User: The target is the T6SS immunity protein Tdi1 C-terminal domain-containing protein from Advenella, possibly just one domain of it. What site does my 76-residue minibinder face?

Target: MNLNDLTIATDQLDQPRLLKHWQWLLPPEVEVLLVTKTADCFLLDPETGRILFLDTTDGELEQIAADFEQFRNVLGDPEFITDYFSLPLLAPMLDVAMPDNTVFALPVPAVLGGSAETDELTLVDIYEYFEQMGLLWEKLSQIDIQDDDADDETDDQPNRPLDQTKPD

Starting binder: MKLTKEEKKAIEDFLERIKEKGFNMSRAEPRIIRDYLEDLEKAKTPEERKEAIKKFKKRGRYQIKRLLAFRELVAQ

A model of the two together, with the target as the first chain:
């Protein structure tokens, strides 16, 4: 099993269209490096050389490598592959033919308590999926989530704009 | 790593709240815990360790509120 078994082809993807509804979370100028068969993607930030992971289900952006050398190293780590390519969920579907520009998705994100079973995976259009999830998470990012309502008031909230993408 | 009772309880409380609200864990929750453990490893004073606990609890509450809001939006 190699990386090509875990990803979809990116050479014909319209990257601006794919990322349109995620720009609120992304640096201004990113390049798509890999798209996983379960609808996540690895991005290059050319300004810094860092490699980012866009988790479309959790609506988060994570730095996973400081440069390409580190990226190659983590891609050789079986635990990283298992986690970031959702291998337990995806593995039974590796032989399934996938139409161009499709990805596997769960009808209810597993994080919300839905079933995370392989037999719940469906093929969906990647542009529709990225749009739907991007719009949902963007709407969430605009909601005033009161993280300063904790009983402990000794430290002020840093503030409302969510910095889940804080640079590492 | 050896954690104090208070430091371990913070993790247990976070995981219990995730389960109580009906969420499954994904990549976010282990990452929040990992960052907490790293903050504890880097802490040089008891005050820094207490600050790590506060930061972890704040991130945990925020994550749960975020998931609750997401669930409400998906249900619309």
């Amino acid at each position: 099993m190699n990386l090509n078994d875990l990803t979809i082809a990116t050479d014909q993807l319209d990257q601006p269209r794919l990322l349109k509804h995620w720009q609120w979370l992304l640096p201004p100028e990113v390049e798509v490096l890999l798209v996983t068969k379960t609808a996540d993607c690895f991005l290059l930030d050319p300004e810094t050389g860092r490699i980012l992971f866009l988790d479309t289900t959790d609506g988060e952006l994570e730095q996973i490598a400081a440069d390409f050398e580190q990226f190659r190293n983590v891609l050789g780590d079986p635990e990283f592959i298992t986690d970031y390519f959702s291998l337990p969920l995806l593995a039974p579907m590796l032989d399934v033919a996938m139409p161009d520009n499709t990805v596997f998705a769960l009808p209810v994100p597993a994080v919300l308590g839905g079933s995370a079973e392989t037999d719940e995976l469906t093929l969906v259009d990647i542009y529709e999926y990225f749009e739907q999830m991007g719009l949902l998470w963007e709407k969430l990012s605009q909601i005033d989530i009161q993280d300063d309502d904790a009983d402990d008031e000794t430290d002020d909230q840093p503030n409302r704009p969510l910095d889940q993408t804080k640079p590492d | 790593m050896k954690l104090t009772k208070e430091e371990k309880k913070a993790i247990e409380d976070f995981l219990e709240r995730i389960k109580e609200k009906g969420f499954n864990m994904s990549r976010a929750e282990p990452r929040i815990i990992r960052d907490y453990l790293e903050d504890l490893e880097k802490a040089k004073t008891p005050e820094e360790r207490k600050e790590a606990i506060k930061k972890f609890k704040k991130r945990g509450r925020y994550q749960i509120k975020r998931l609750l809001a997401f669930r409400e939006l998906v249900a619309q």

Model: The target offers an acidic patch, including Asp40, Asp55, Asp58, Glu60 and Asp83, and a hydrophobic surface around Val111, Leu112, Trp137, Leu140 and Ile145. The binder meets them with helix 2, the loop before it, and helix 3. Every structure and effect on binding here is computed, and none is measured.

User: What happens with R27L and A69V?

Model: This mutant ranks lower than the start, which remains the current lead. Binder Arg27, in helix 2, forms salt bridges with target Asp40, Asp55 and Asp83, while Ala69, in helix 3, grazes target Leu140. The mutant cannot be placed reliably. Leucine probably suits the acidic patch poorly, though neither change is isolated.

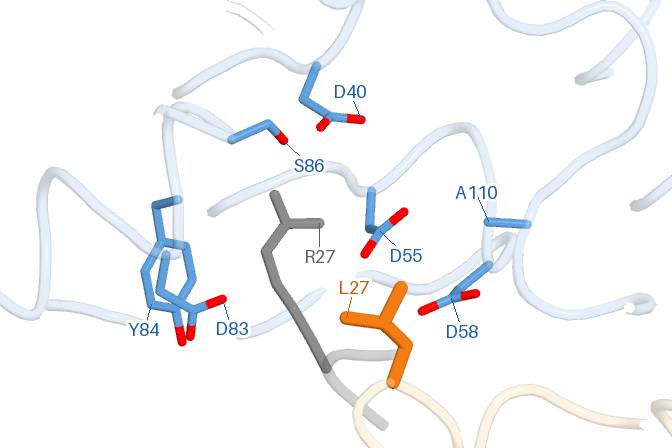
R27L overlaid on the earlier pose, with the old side chain gray, the new one orange, and target residues including Asp40, Asp55 and Asp83 blue. Throughout, dashed lines are the polar contacts of just the one model drawn; only those that persist from model to model count as bonds in the text.

User: And S26T with R27K?

Model: The pair is predicted to strengthen binding and becomes the current lead. In the binder's loop, Thr26 keeps serine's hydrogen bond to target Asp58 and adds packing against Ala110, plausibly through its extra methyl group. Binder Lys27 retains the salt bridge to target Asp40, loses those to Asp55 and Asp83, and gains hydrogen bonds to Asp58 and Ser86. Either change could be responsible.

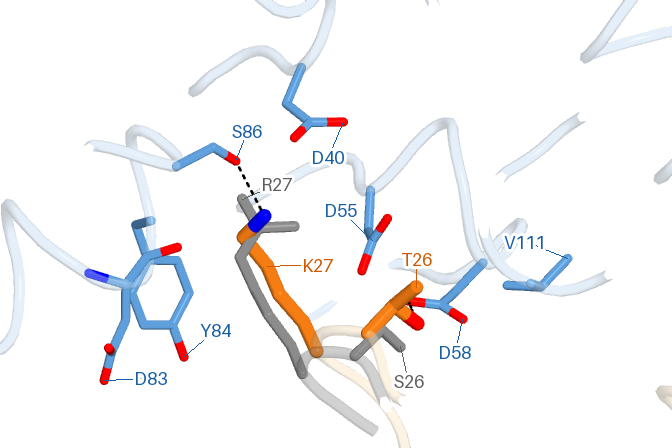
S26T and R27K near target Asp40, Asp58, Asp83 and Val111.

User: How about N24M and E29P?

Model: That mutant is a poorer predicted binder, with no dependable pose. The binder's loop residue Asn24 hydrogen bonds to the backbone of target Ala110 and Gly114, which methionine's side chain cannot replicate. Binder Glu29, in helix 2, merely sits near the like charge of target Asp58, so losing the asparagine seems the likelier cause.

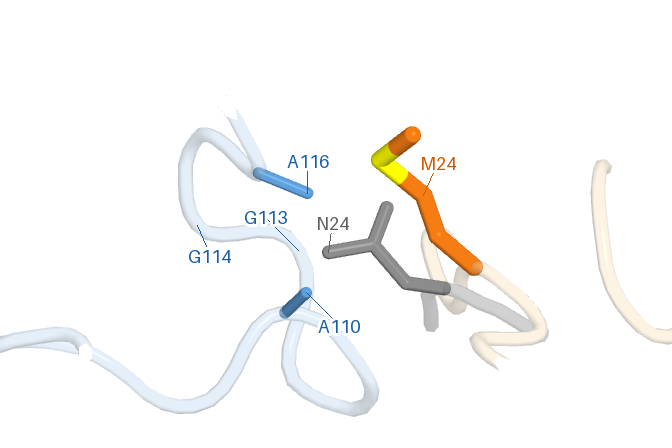
N24M beside target Ala110, Gly113 and Gly114.

User: What do A69Y and V74F do?

Model: They rank far lower than the current lead. In helix 3, binder Ala69 lightly touches target Leu140 and Ile145, and Val74 rests against target Leu112 and Leu136. Aromatic rings match this surface chemically, but one or both may be too bulky. The mutant's placement is too uncertain to confirm that.

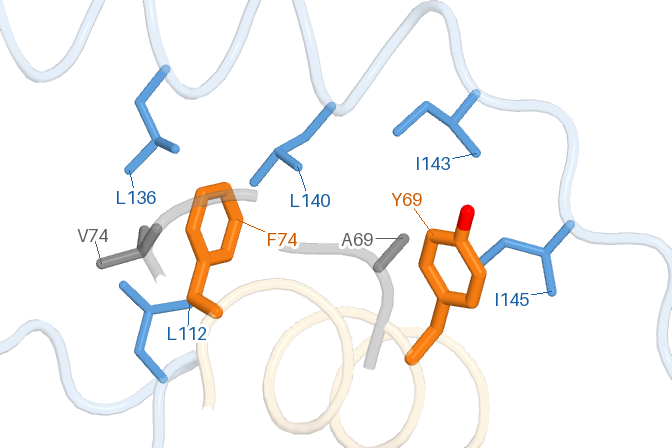
A69Y and V74F among target Leu112, Leu136, Leu140 and Ile145.

User: What about Y62L with R66M?

Model: By the model, this mutant is much less likely to bind, and its pose is unresolved. In helix 3, binder Tyr62 lies against target Ile145. Binder Arg66 pairs with target Glu60, hydrogen bonds to the backbone of Asp58 and Gly59, and leans on Trp137. Methionine could imitate the packing but not the polar bonds, a plausible loss, although Y62L may contribute.

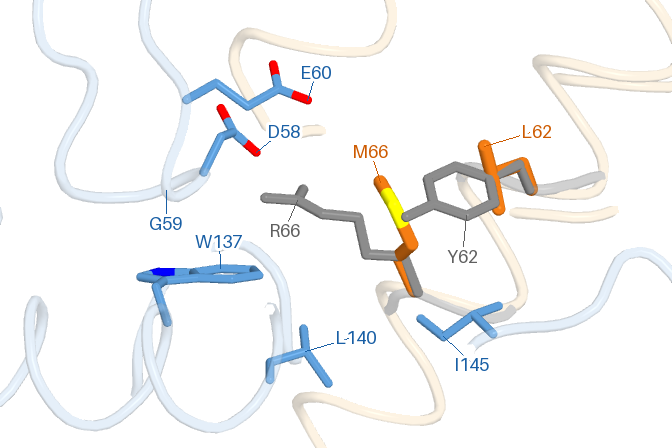
Y62L and R66M overlaid on the earlier pose, near target Glu60, Trp137 and Ile145.

User: And G22S with K27N?

Model: The result is expected to be a much weaker binder. The binder's loop residue Gly22 only brushes target Leu112 and Gly113, whereas Lys27 reaches target Asp40. Short, neutral asparagine would forfeit that salt bridge, and replacing glycine might strain the loop. No trustworthy pose emerges to distinguish these explanations.

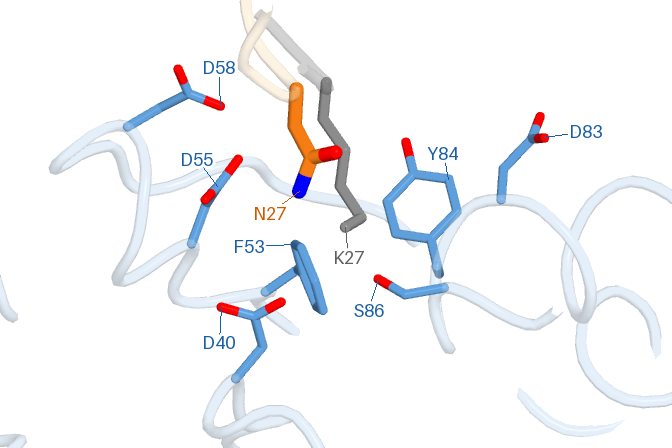
K27N overlaid on the earlier pose, among target Asp40, Asp55 and Asp83.

User: How do K27R and A69I fare?

Model: This mutant ranks higher and becomes the current lead, keeping Thr26. Binder Arg27 recovers the salt bridges to target Asp55 and Asp83 alongside the one to Asp40. Binder Ile69 packs against target Leu140, Ile143 and Ile145, a surface alanine hardly reaches. Broader charge pairing and fuller hydrophobic packing may both help, but their shares are unknown.

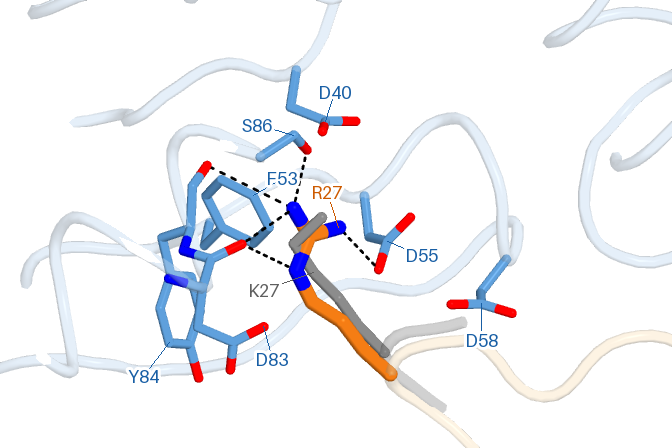
K27R among target Asp40, Asp55, Asp83 and Tyr84.

User: What does R66Q do alone?

Model: It is predicted to weaken binding greatly. Binder Gln66 lies against target Trp137, Leu140 and Ile145, but lacks arginine's salt bridge to Glu60 and its bonds to the Asp58 and Gly59 backbone. Elsewhere, binder Arg31 loses its bridge to target Glu62. This suggests that the polar contacts of Arg66 also steady neighboring parts of the interface.

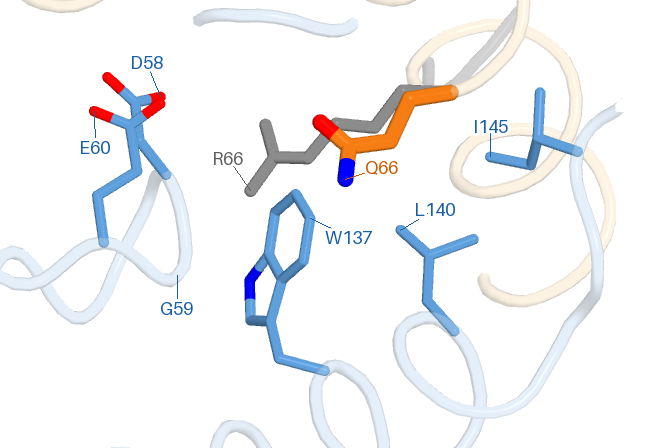
R66Q near target Asp58, Gly59, Glu60 and Trp137.

User: And P30R?

Model: This is a better predicted binder, and it becomes the current lead. Binder Pro30, in helix 2, has no consistent target contact, while Arg30 forms a salt bridge with target Asp83. Extra positive charge seems to suit this patch. The pose also shifts and binder Arg27 loses some hydrogen bonding, so the bridge may not be the whole explanation.

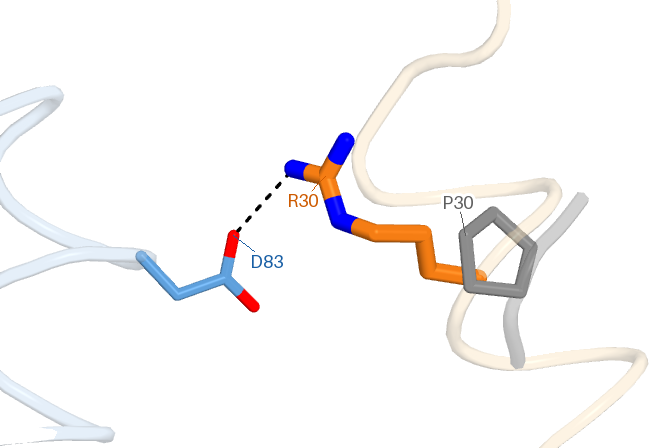
P30R beside target Asp83.

User: What about E29P by itself?

Model: It ranks higher and joins the current lead. Binder Glu29 makes no lasting contact here, and Pro29 only skims target Asp58, but binder Arg27 regains its backbone hydrogen bond to that residue. Removing a negative charge near an acidic surface may help, and proline often fits near the start of a helix. This also points to N24M as the problem in the earlier pairing, although the background differs.

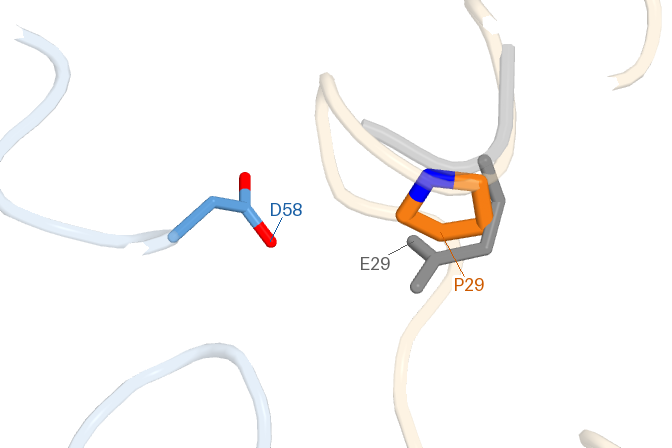
E29P beside target Asp58.

User: What comes of R30Y and R61I?

Model: Together they make binding far less likely, by the model, and leave no convincing pose. Binder Arg30 pairs with target Asp83, while Arg61, in helix 3, pairs with target Asp147 and touches Asp149. Both changes remove a positive charge facing an acidic partner, which probably matters, though the cost cannot be divided between them.

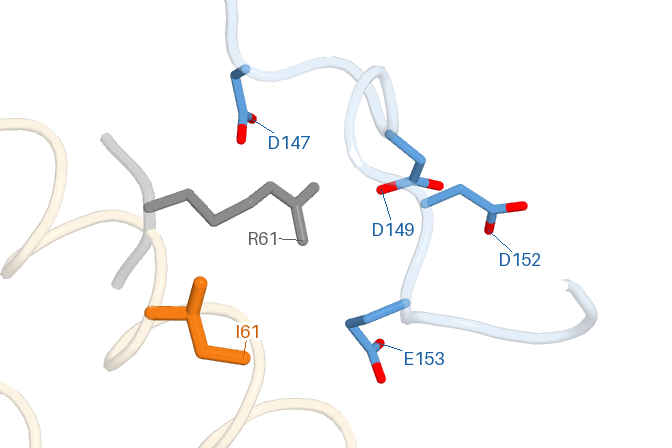
R61I near target Asp147 and Asp149.

User: How about R66W with F70K?

Model: The mutant ranks far lower and has no reliable placement. Binder Phe70, in helix 3, nestles among target Pro109, Val111, Leu112, Leu136, Trp137 and Leu140. Lysine would bring a charge into that hydrophobic pocket, while tryptophan cannot reproduce binder Arg66's salt bridge to target Glu60. Either mismatch could account for the drop.

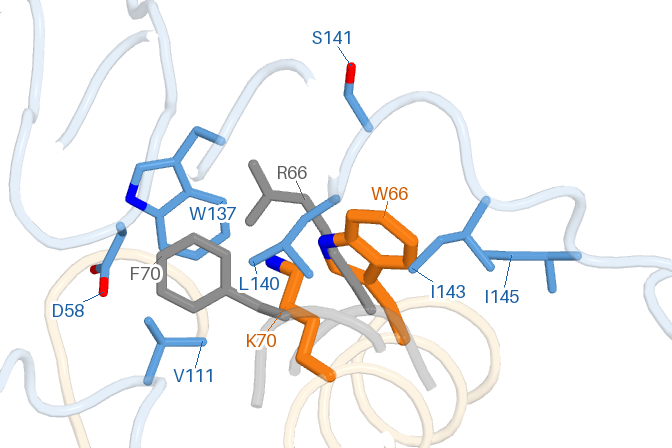
R66W and F70K near target Asp58, Val111, Trp137 and Leu140.

User: And F70L?

Model: It is expected to be a weaker binder than the current lead. Binder Leu70 still meets target Leu112, Leu136, Trp137 and Leu140, but no longer reaches Pro109 or Val111. Binder Arg71 also loses touch with target Leu112. Hydrophobic character alone appears insufficient, with the larger ring spanning the pocket better.

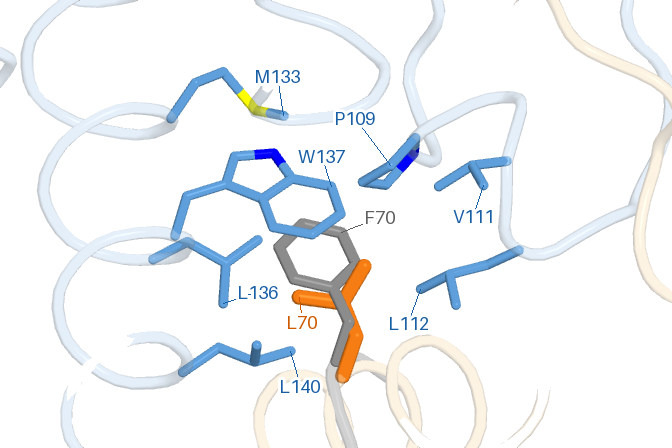
F70L among target Pro109, Val111, Leu112 and Trp137.

User: What do R30N and V74I give?

Model: They give a much poorer predicted binder. Binder Asn30 loses arginine's salt bridge to target Asp83 and finds no stable replacement. Binder Ile74 touches target Pro109, Leu112 and Leu136, just as valine does. The lost bridge is the visible suspect, but a cost from isoleucine's extra bulk cannot be excluded.

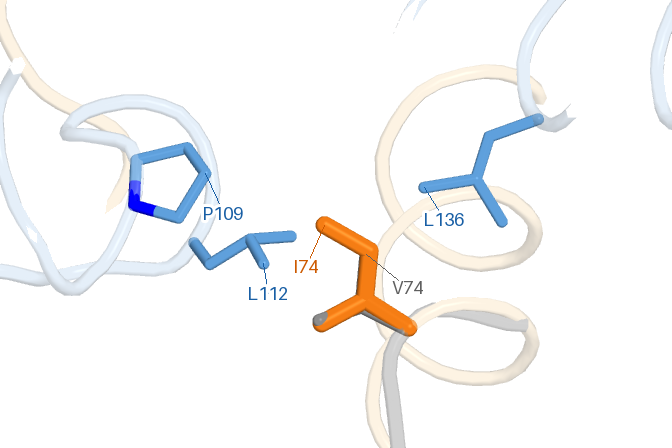
V74I beside target Pro109, Leu112 and Leu136.

User: How does R66L compare?

Model: It ranks lower than the current lead. Binder Leu66 preserves packing with target Trp137, Leu140 and Ile145 but gives up the polar bonds to Asp58, Gly59 and Glu60, again suggesting that they matter. Glutamine touches the same target residues with a larger drop, in an earlier background, and the contacts at this position do not explain the difference.

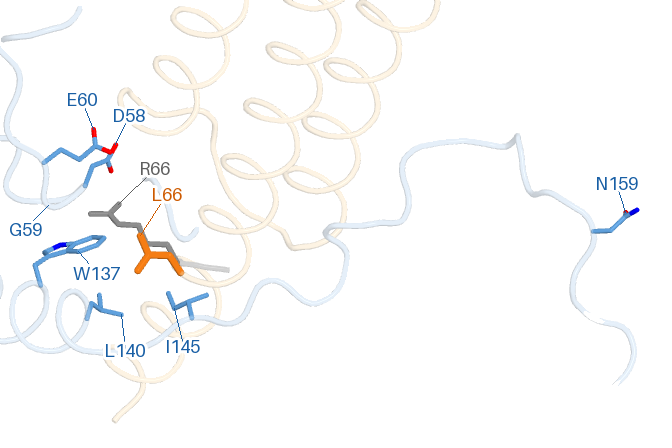
R66L near target Glu60, Trp137, Leu140 and Ile145.

User: And A28N together with R66L?

Model: That combination is predicted to weaken binding greatly. Binder Leu66 again lacks arginine's polar bonds. In helix 2, binder Asn28 keeps alanine's backbone hydrogen bond and packing with target Asp58, and adds contact with Glu60, while the pose shifts. Since R66L alone costs less, A28N appears to add harm in this setting, perhaps because its larger side chain displaces the binder.

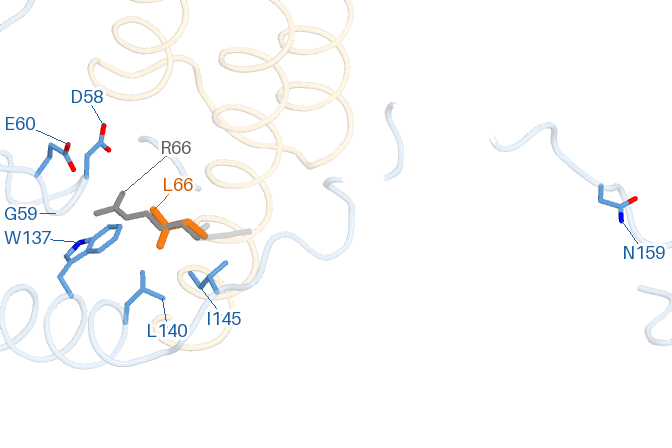
R66L in the double mutant, near target Asp58, Glu60 and Trp137.

User: Which design is best overall?

Model: The one carrying S26T, E29P, P30R and A69I, with arginine restored at position 27. It ranks far higher than the start, and its interface is predicted with confidence.

Final binder: MKLTKEEKKAIEDFLERIKEKGFNMTRAPRRIIRDYLEDLEKAKTPEERKEAIKKFKKRGRYQIKRLLIFRELVAQ

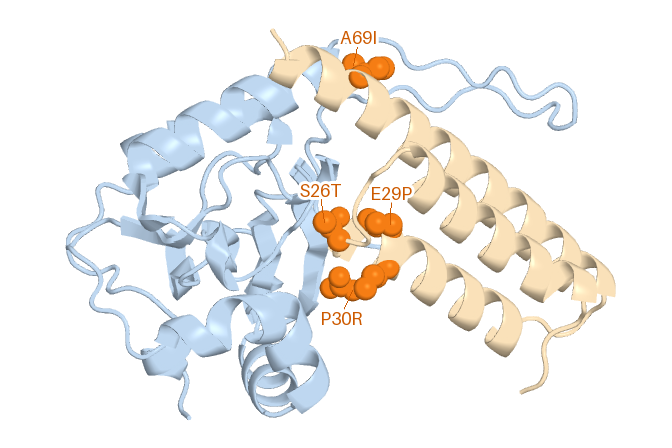
The final complex, with the target pale blue, the binder pale orange, and side chains that differ from the start as orange spheres.

User: What does this target want from a binder?

Model: The predictions favor positive side chains facing its acidic residues: binder Arg27 at target Asp55 and Asp83, Arg30 at target Asp83, and probably Arg61 at target Asp147. Binder Arg66 has especially direct support, combining a salt bridge, bonds to the target's backbone and hydrophobic packing.

On the hydrophobic surface, they favor the ring of binder Phe70, flanked by moderately sized aliphatic residues such as Ile69 and Val74. Around the start of helix 2, they favor hydrogen bonding from binder Asn24 and Thr26, a small Ala28, and proline over glutamate at 29. Evidence for positions 24, 26, 27, 61, 69 and 74 comes only from paired changes, so it is less certain.

The predictions argue against neutralizing those arginines, shrinking or charging position 70, and putting aromatic rings at both 69 and 74.